Researcher: The target is a putative tail protein from a viral metagenome: MPQAGIEVPDIGARVYHSASQVIPHIATTTLAFNSERWDTDTIHDLVINNSRLTCKTAGKYLISASVEWAPNAVGYRQLVLFLNGGINIAMVNPNANAIATTRITISTVYNLAINDYVEVLAYQTSGGNLNINPAGNWTPEFMIQRIG
The starting antibody Fv is: VH: DVQLQESGPSLVKPSQTLSLTCSVTGDSVTKNYWSWIRKFPGNRLEYMGYVRKNGTTIYNPSLKSRISITRDTSKNQYYLDLNSVTTEDTATYYCANRILDYWGQGTLVTVSA VL: DIVLTQSPATLSVTPGNSVSLSCRASQSVGSNLHWYQQKSHESPRLLIKYASTLQSGIPSRFSGSGSGTDFTLSINSVETEDFGMYFCQQNKDNPPTFGGGTKLEIK

Computed backbone of the complex, before any changes:
Amino acid sequence: MPQAGIEVPDIGARVYHSASQVIPHIATTTLAFNSERWDTDTIHDLVINNSRLTCKTAGKYLISASVEWAPNAVGYRQLVLFLNGGINIAMVNPNANAIATTRITISTVYNLAINDYVEVLAYQTSGGNLNINPAGNWTPEFMIQRIG
Amino acid sequence: DVQLQESGPSLVKPSQTLSLTCSVTGDSVTKNYWSWIRKFPGNRLEYMGYVRKNGTTIYNPSLKSRISITRDTSKNQYYLDLNSVTTEDTATYYCANRILDYWGQGTLVTVSA
Amino acid sequence: DIVLTQSPATLSVTPGNSVSLSCRASQSVGSNLHWYQQKSHESPRLLIKYASTLQSGIPSRFSGSGSGTDFTLSINSVETEDFGMYFCQQNKDNPPTFGGGTKLEIK
């Protein structure tokens, strides 16, 4: 519970990418996000380092991403929430869906200091290039919300 | 549908401040990022900086504290101020949006005594 | 600053032939690399965004490829309207930077 008599400020962002991104076979790729649904704390920049969500107010954050790959039934797909260009703070790596497209959501809660940033890494083993194409309100999406 | 037009002096003396205006139609200065770019003689392009939707700015470090980008939401304009100019600041100045898909026509500014 | 090196500086081509223009970054920019055309007395025009995505209204004879440090703009069957300067531009790091350009001219 937040401290009594104080509402928690709305500190967070949700970003997406409006163009296709090619993910090469067996090549870790940092996802770009060229569009914002909201950003209440200058967490994201549309131009410079648009792959990043950068902490401007220290605290504990819910961090989440949602991605759908183009249809392909071969190999596995991986998402990583990646801190400060060096530290994995969440990972998922399911096998490709043999029947439908592969869709993945990844989430964690993490304590961020001012200027910490998180990115989404994608990796896949389909045997060739595989796109992440924009669609709806759910792919690719990347968000962060301060919860304490 | 988005149109950008630069205006301001074509001649500035060394040590003075170069001041330009970009008038925006077809979009709002509060709903996008807005940039200044310049092209030197010899076809070298330099990205000078931009103002974000919330009014904060990012500047090219090479321009240090000489540059200021501001905006006026009631006039739907944004501005470039470049202090302490020298002849090396002679260039064609462009305003443009965030991804540089809409550009003004450019205005040549000559810095000479 | 990330330096973008474009080659060749000048490329002479007969209309109808295909060409490729190179842009090499001094460090990885991922796919945050964009291509512009500038004809004499005009403002630059965006051709390709994010290495390979064709901008709306640009003819399909233009295409882009590459990631990381090595990028290529290809023009299949060059038309007379395609002659002019071509620039690459990165937004990976501040400051955004442009390449030195390639002049595409009639042979």

Modeller: All structures and binding outcomes here are computed predictions, and none has been measured.

Researcher: Numbering each chain sequentially, do VH Tyr33Trp and VL Tyr50Met push affinity up or down?

Modeller: Far down, by prediction, so the starting design remains our template. VH Tyr33 lies against target Asp45, Leu46 and Val47 and hydrogen-bonds to the Leu46 backbone, while VL Tyr50 contacts target His17, Asn34 and Asn50. The mutant cannot be placed reliably on the target, so neither mutation can be singled out.

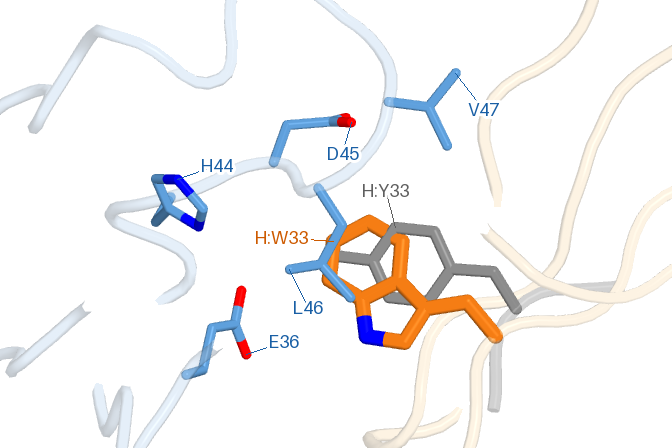
VH Tyr33Trp beside target Glu36 and His44 to Val47, with the old side chain gray, the new one orange and target residues blue. Each close-up shows one of several predicted models, with close polar atoms joined by dashes; only those that persist from model to model count as bonds in the text.

Researcher: Can I order VH Arg98Gly with VL Gln55Met without worrying about losing binding?

Modeller: Yes, binding is predicted to improve, and this becomes the template. In CDR-H3, Arg98 rests on target Leu46, whereas glycine only grazes Val47. VH Ile99 now meets target Leu46, VH Tyr33 hydrogen-bonds to target Glu36, and VL Asn91 to the target Val47 backbone. Removing a bulky side chain may let its neighbours settle closer. Neither residue at VL 55 makes a steady contact here, though that mutation could still contribute.

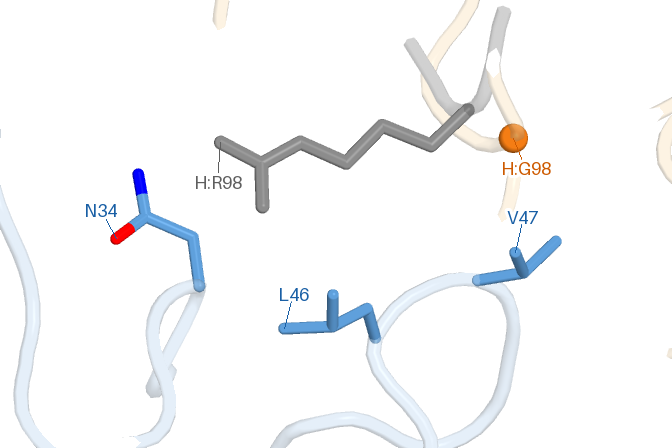
VH Arg98Gly near target Asn34, Leu46 and Val47.

Researcher: How do you rate VL Lys49Asn with VL Thr53Ser?

Modeller: Beneficial, the predictions say, and both are carried forward. VL Thr53 only brushes target Ala19 and Ser20, but serine hydrogen-bonds to the Ser20 backbone, perhaps because its hydroxyl approaches more easily without the methyl group. Framework position VL 49 shifts its faint contact from target Ser18 to Asn34. The credit cannot be divided between them.

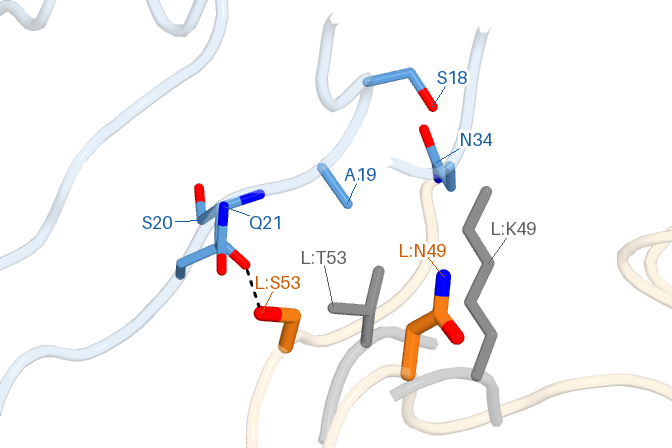
VL Thr53Ser and Lys49Asn near target Ser18 to Gln21 and Asn34.

Researcher: Is binding lower or higher after VL Ser53Thr and VL Lys92Glu?

Modeller: Neither; predicted binding is essentially the same, and the template stays. Threonine gives up the hydrogen bond to target Ser20. Glutamate removes a positive charge near target Arg52 and bonds to target Asn49 through its own backbone. Relief of repulsion might offset the lost bond, or both effects might be small.

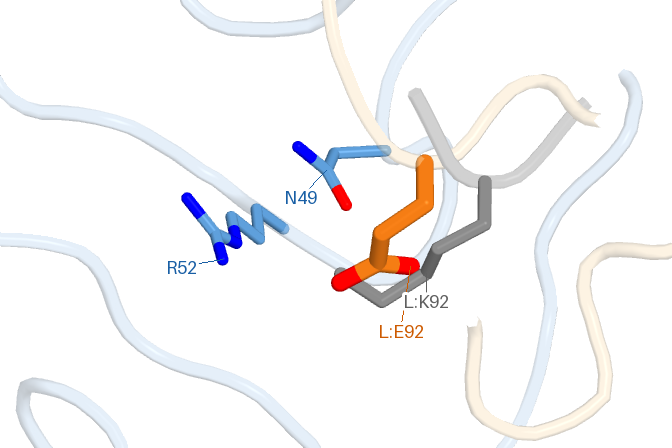
VL Lys92Glu near target Asn49 and Arg52.

Researcher: Which way do VH Arg52Ser and VL Asn94His push affinity?

Modeller: Down, as modelled, so neither is kept. VH Arg52 lies against target Thr42 and forms a salt bridge with Asp45; short, neutral serine holds on to neither. VL His94 sits on target Ile48 as asparagine does, which makes the missing arginine the likelier cause.

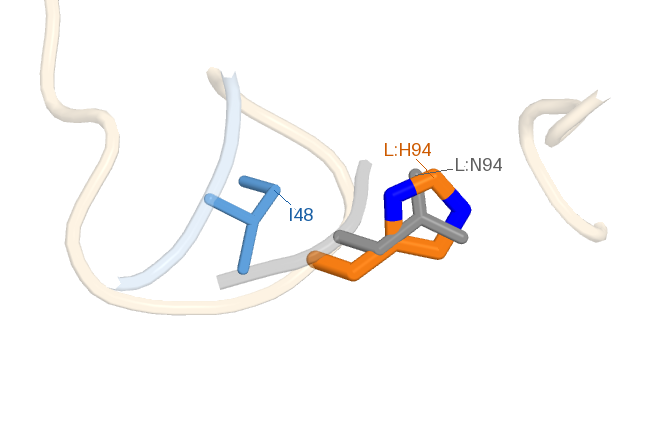
VL Asn94His beside target Ile48.

Researcher: Could I order VH Arg52Ser with VH Ile99His and keep binding?

Modeller: No, binding is expected to drop sharply, and the template stands. Where VH Ile99 skims target Asn34 and Leu46, histidine presses against both and hydrogen-bonds to the Asn34 backbone. Yet the salt bridge to target Asp45 is gone again. The contacts don't explain why this pair fares so much worse than the template despite those gains.

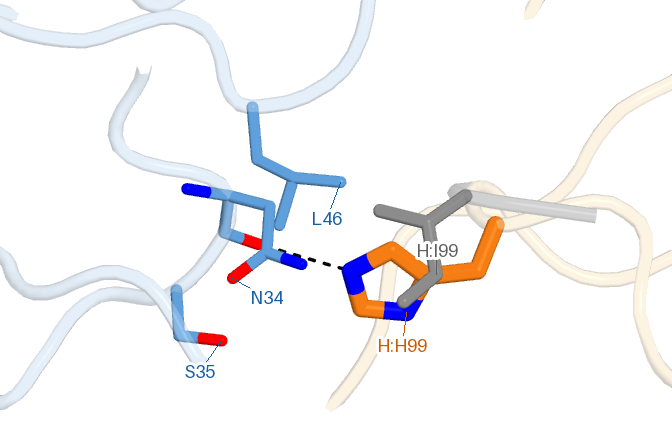
VH Ile99His near target Asn34, Ser35 and Leu46.

Researcher: Rate VL Tyr50Val on its own.

Modeller: Beneficial, by prediction, and it joins the template. Tyrosine covers target His17, Ala32 and Asn34 and hydrogen-bonds to Asn50, while valine hardly reaches target Gln21 and Ala32. The gains lie nearby: VL Asn49 hydrogen-bonds to target His17 and the Ser20 backbone, and VL Ser53 settles against target Gln21. The large ring may have been holding those neighbours away from their partners.

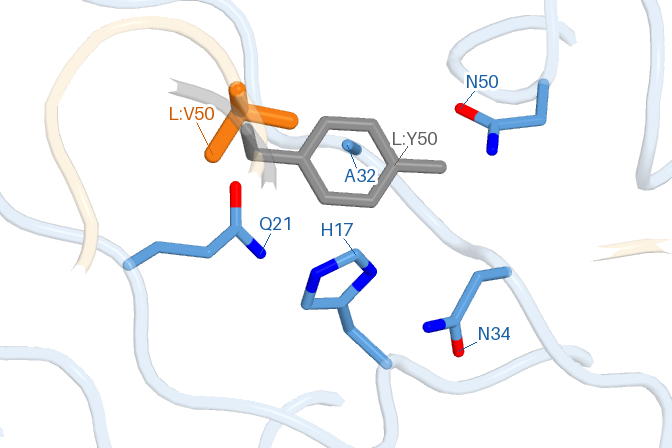
VL Tyr50Val among target His17, Gln21, Ala32, Asn34 and Asn50.

Researcher: Does binding end up lower or higher with VL Ser53Asn and VL Asn91Tyr?

Modeller: Lower, as computed, so both are set aside. VL Asn53 preserves serine's hydrogen bonds to the backbone of target Ser20 and Val22. VL Tyr91 leans on target Val47 but loses asparagine's bond to its backbone, and VL Asn49 loses its hydrogen bonds too. Packing may be a poor substitute for the polar contact at VL 91, though this round doesn't isolate that.

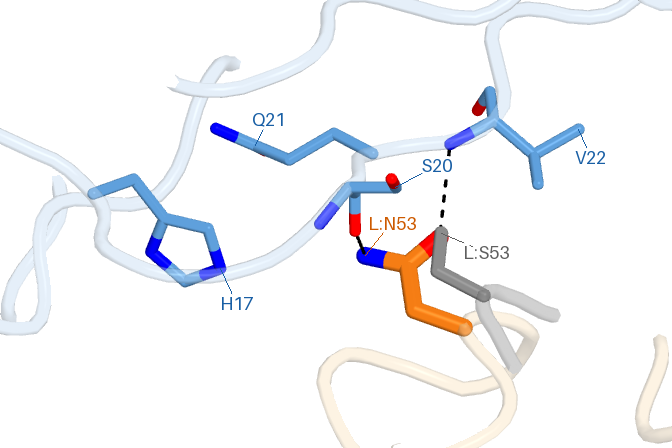
VL Ser53Asn near target His17, Ser20, Gln21 and Val22.

Researcher: I'd welcome your opinion on VL Ser53Arg with VL Asn91Leu: affinity up or down?

Modeller: Steeply down in the predictions, leaving the template unchanged. Arginine rests on target Ala19, abandoning the bonds to Ser20 and Val22. Leucine touches target Val47, but its side chain cannot hydrogen-bond. Both positions thus lose a hold on the target backbone, which plausibly accounts for the fall.

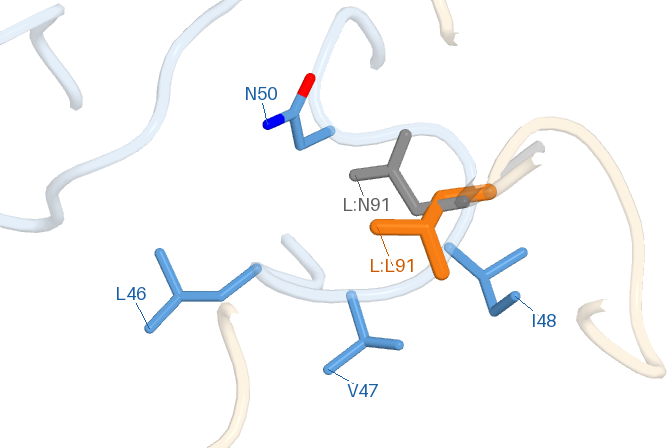
VL Asn91Leu near target Leu46, Val47, Ile48 and Asn50.

Researcher: Is it safe to order VH Tyr33Leu with VL Asn49Arg?

Modeller: No, a large loss of binding is predicted, and neither is kept. Leucine still contacts target Leu46 and Val47 but lacks tyrosine's hydrogen bonds to Glu36 and the His44 backbone. VL Arg49 bonds to target Ser18 instead of His17 and Ser20. The binder also shifts, putting VH Arg52 near the similarly charged target Lys56, so several causes are possible.

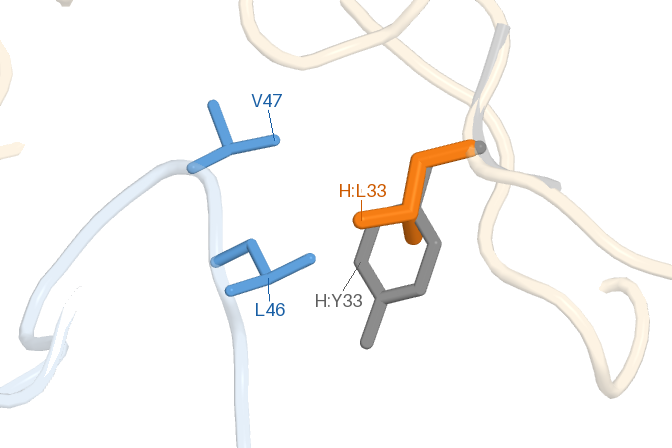
VH Tyr33Leu near target Leu46 and Val47, with the old binder laid onto the new pose.

Researcher: What is your rating of VH Tyr33Ile with VL Asn91Asp?

Modeller: Very harmful, by prediction, so the template holds. No dependable pose emerges, leaving only inference from chemistry. Isoleucine lacks the ring and hydroxyl of VH Tyr33, and aspartate's side chain cannot donate a hydrogen bond to the target Val47 backbone as asparagine's can.

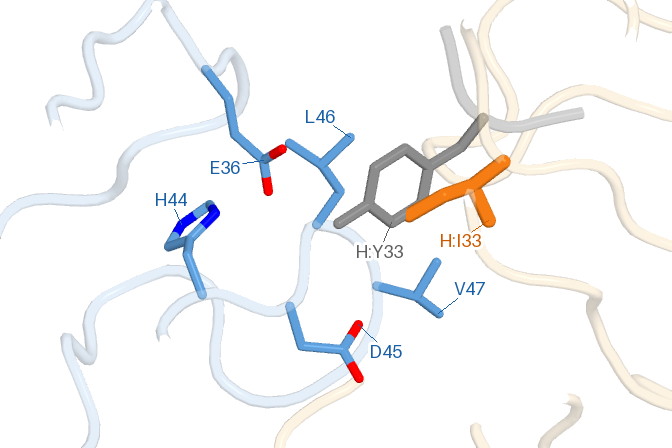
VH Tyr33Ile with target Glu36 and His44 to Val47.

Researcher: Is binding lower or higher after VH Tyr33Leu alone?

Modeller: Much lower, as modelled, so tyrosine stays. Leucine retains only the packing against target Leu46, losing Glu36, His44, Asp45 and Val47. VH Lys53 also loses its bond to the target Glu36 backbone. This round isolates the position and suggests that hydrophobicity is not enough: the site seems to need tyrosine's reach and polar tip.

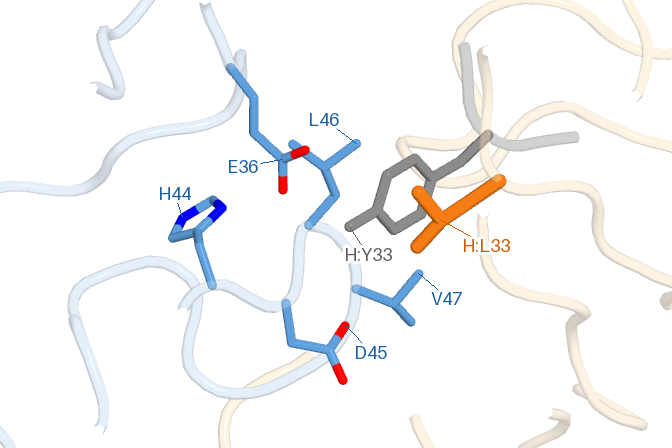
VH Tyr33Leu beside target Glu36 and His44 to Val47.

Researcher: Would VH Tyr50Phe and VL Ser53Tyr move affinity up or down?

Modeller: Far down, the predictions say, and both are dropped. Phenylalanine keeps the packing against target Asp45, Val47 and Ile48 but has no hydroxyl to bond to Asp45. VL Tyr53 lies on target Ala19 and Ser20 without serine's backbone bonds, and VL Asn49 loses its bonds as well. Either mutation could be responsible, or both.

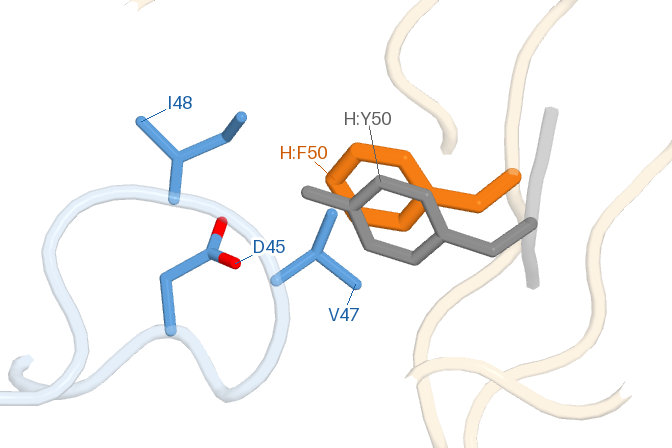
VH Tyr50Phe near target Asp45, Val47 and Ile48.

Researcher: Can I order VL Asn49Pro with VL Val50Ile without losing binding?

Modeller: Yes, binding is expected to hold steady, though the template stays as it is. Proline gives up the hydrogen bonds to target His17 and Ser20, while the longer isoleucine fits against target His17, Gln21 and Ala32. The added packing may compensate, or those bonds may matter less than they appear to.

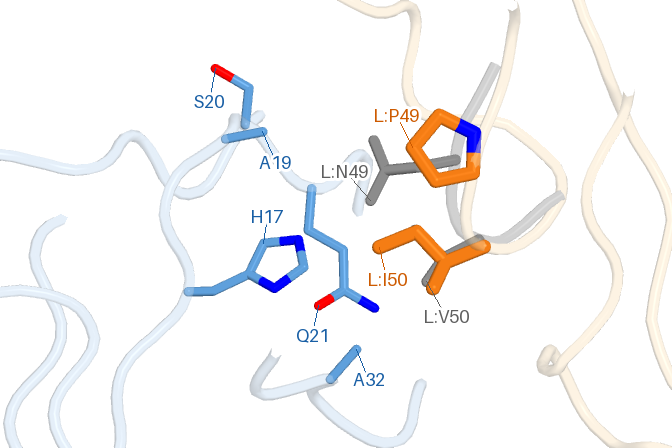
VL Val50Ile and Asn49Pro near target His17, Ala19 to Gln21 and Ala32.

Researcher: Which design is best overall?

Modeller: The one carrying VH Arg98Gly and VL Lys49Asn, Tyr50Val, Thr53Ser and Gln55Met. Its interface is confidently modelled, and it is predicted to bind far better than the start: VH: DVQLQESGPSLVKPSQTLSLTCSVTGDSVTKNYWSWIRKFPGNRLEYMGYVRKNGTTIYNPSLKSRISITRDTSKNQYYLDLNSVTTEDTATYYCANGILDYWGQGTLVTVSA VL: DIVLTQSPATLSVTPGNSVSLSCRASQSVGSNLHWYQQKSHESPRLLINVASSLMSGIPSRFSGSGSGTDFTLSINSVETEDFGMYFCQQNKDNPPTFGGGTKLEIK

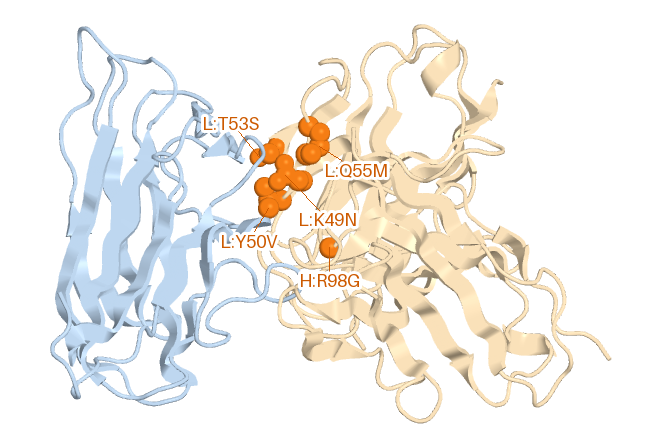
The whole final complex, with the target pale blue, the binder pale orange and side chains that differ from the start as orange spheres.

Researcher: What does this target want from a binder?

Modeller: The predictions favor tyrosines at VH 33 and VH 50, packing along the target loop from Asp45 to Ile48 and hydrogen-bonding to target Glu36 and Asp45. The evidence is firmest for VH Tyr33. They also favor positive charge facing those acids: VH Arg52 pairs with target Asp45, and VH Lys53, never varied, with target Glu36. Compact polar side chains, VL Ser53 and Asn91, suit the exposed target backbone. Less bulk is favored at VL 50, and probably at VH 98, although that mutation comes only in a pair.

The predictions argue against an aliphatic residue at VH 33 and, from paired mutations only, against removing VH Arg52 or the VH Tyr50 hydroxyl, or putting large side chains at VL 53 and VL 91. Extra packing generally fails to make up for losing the polar contacts at those positions.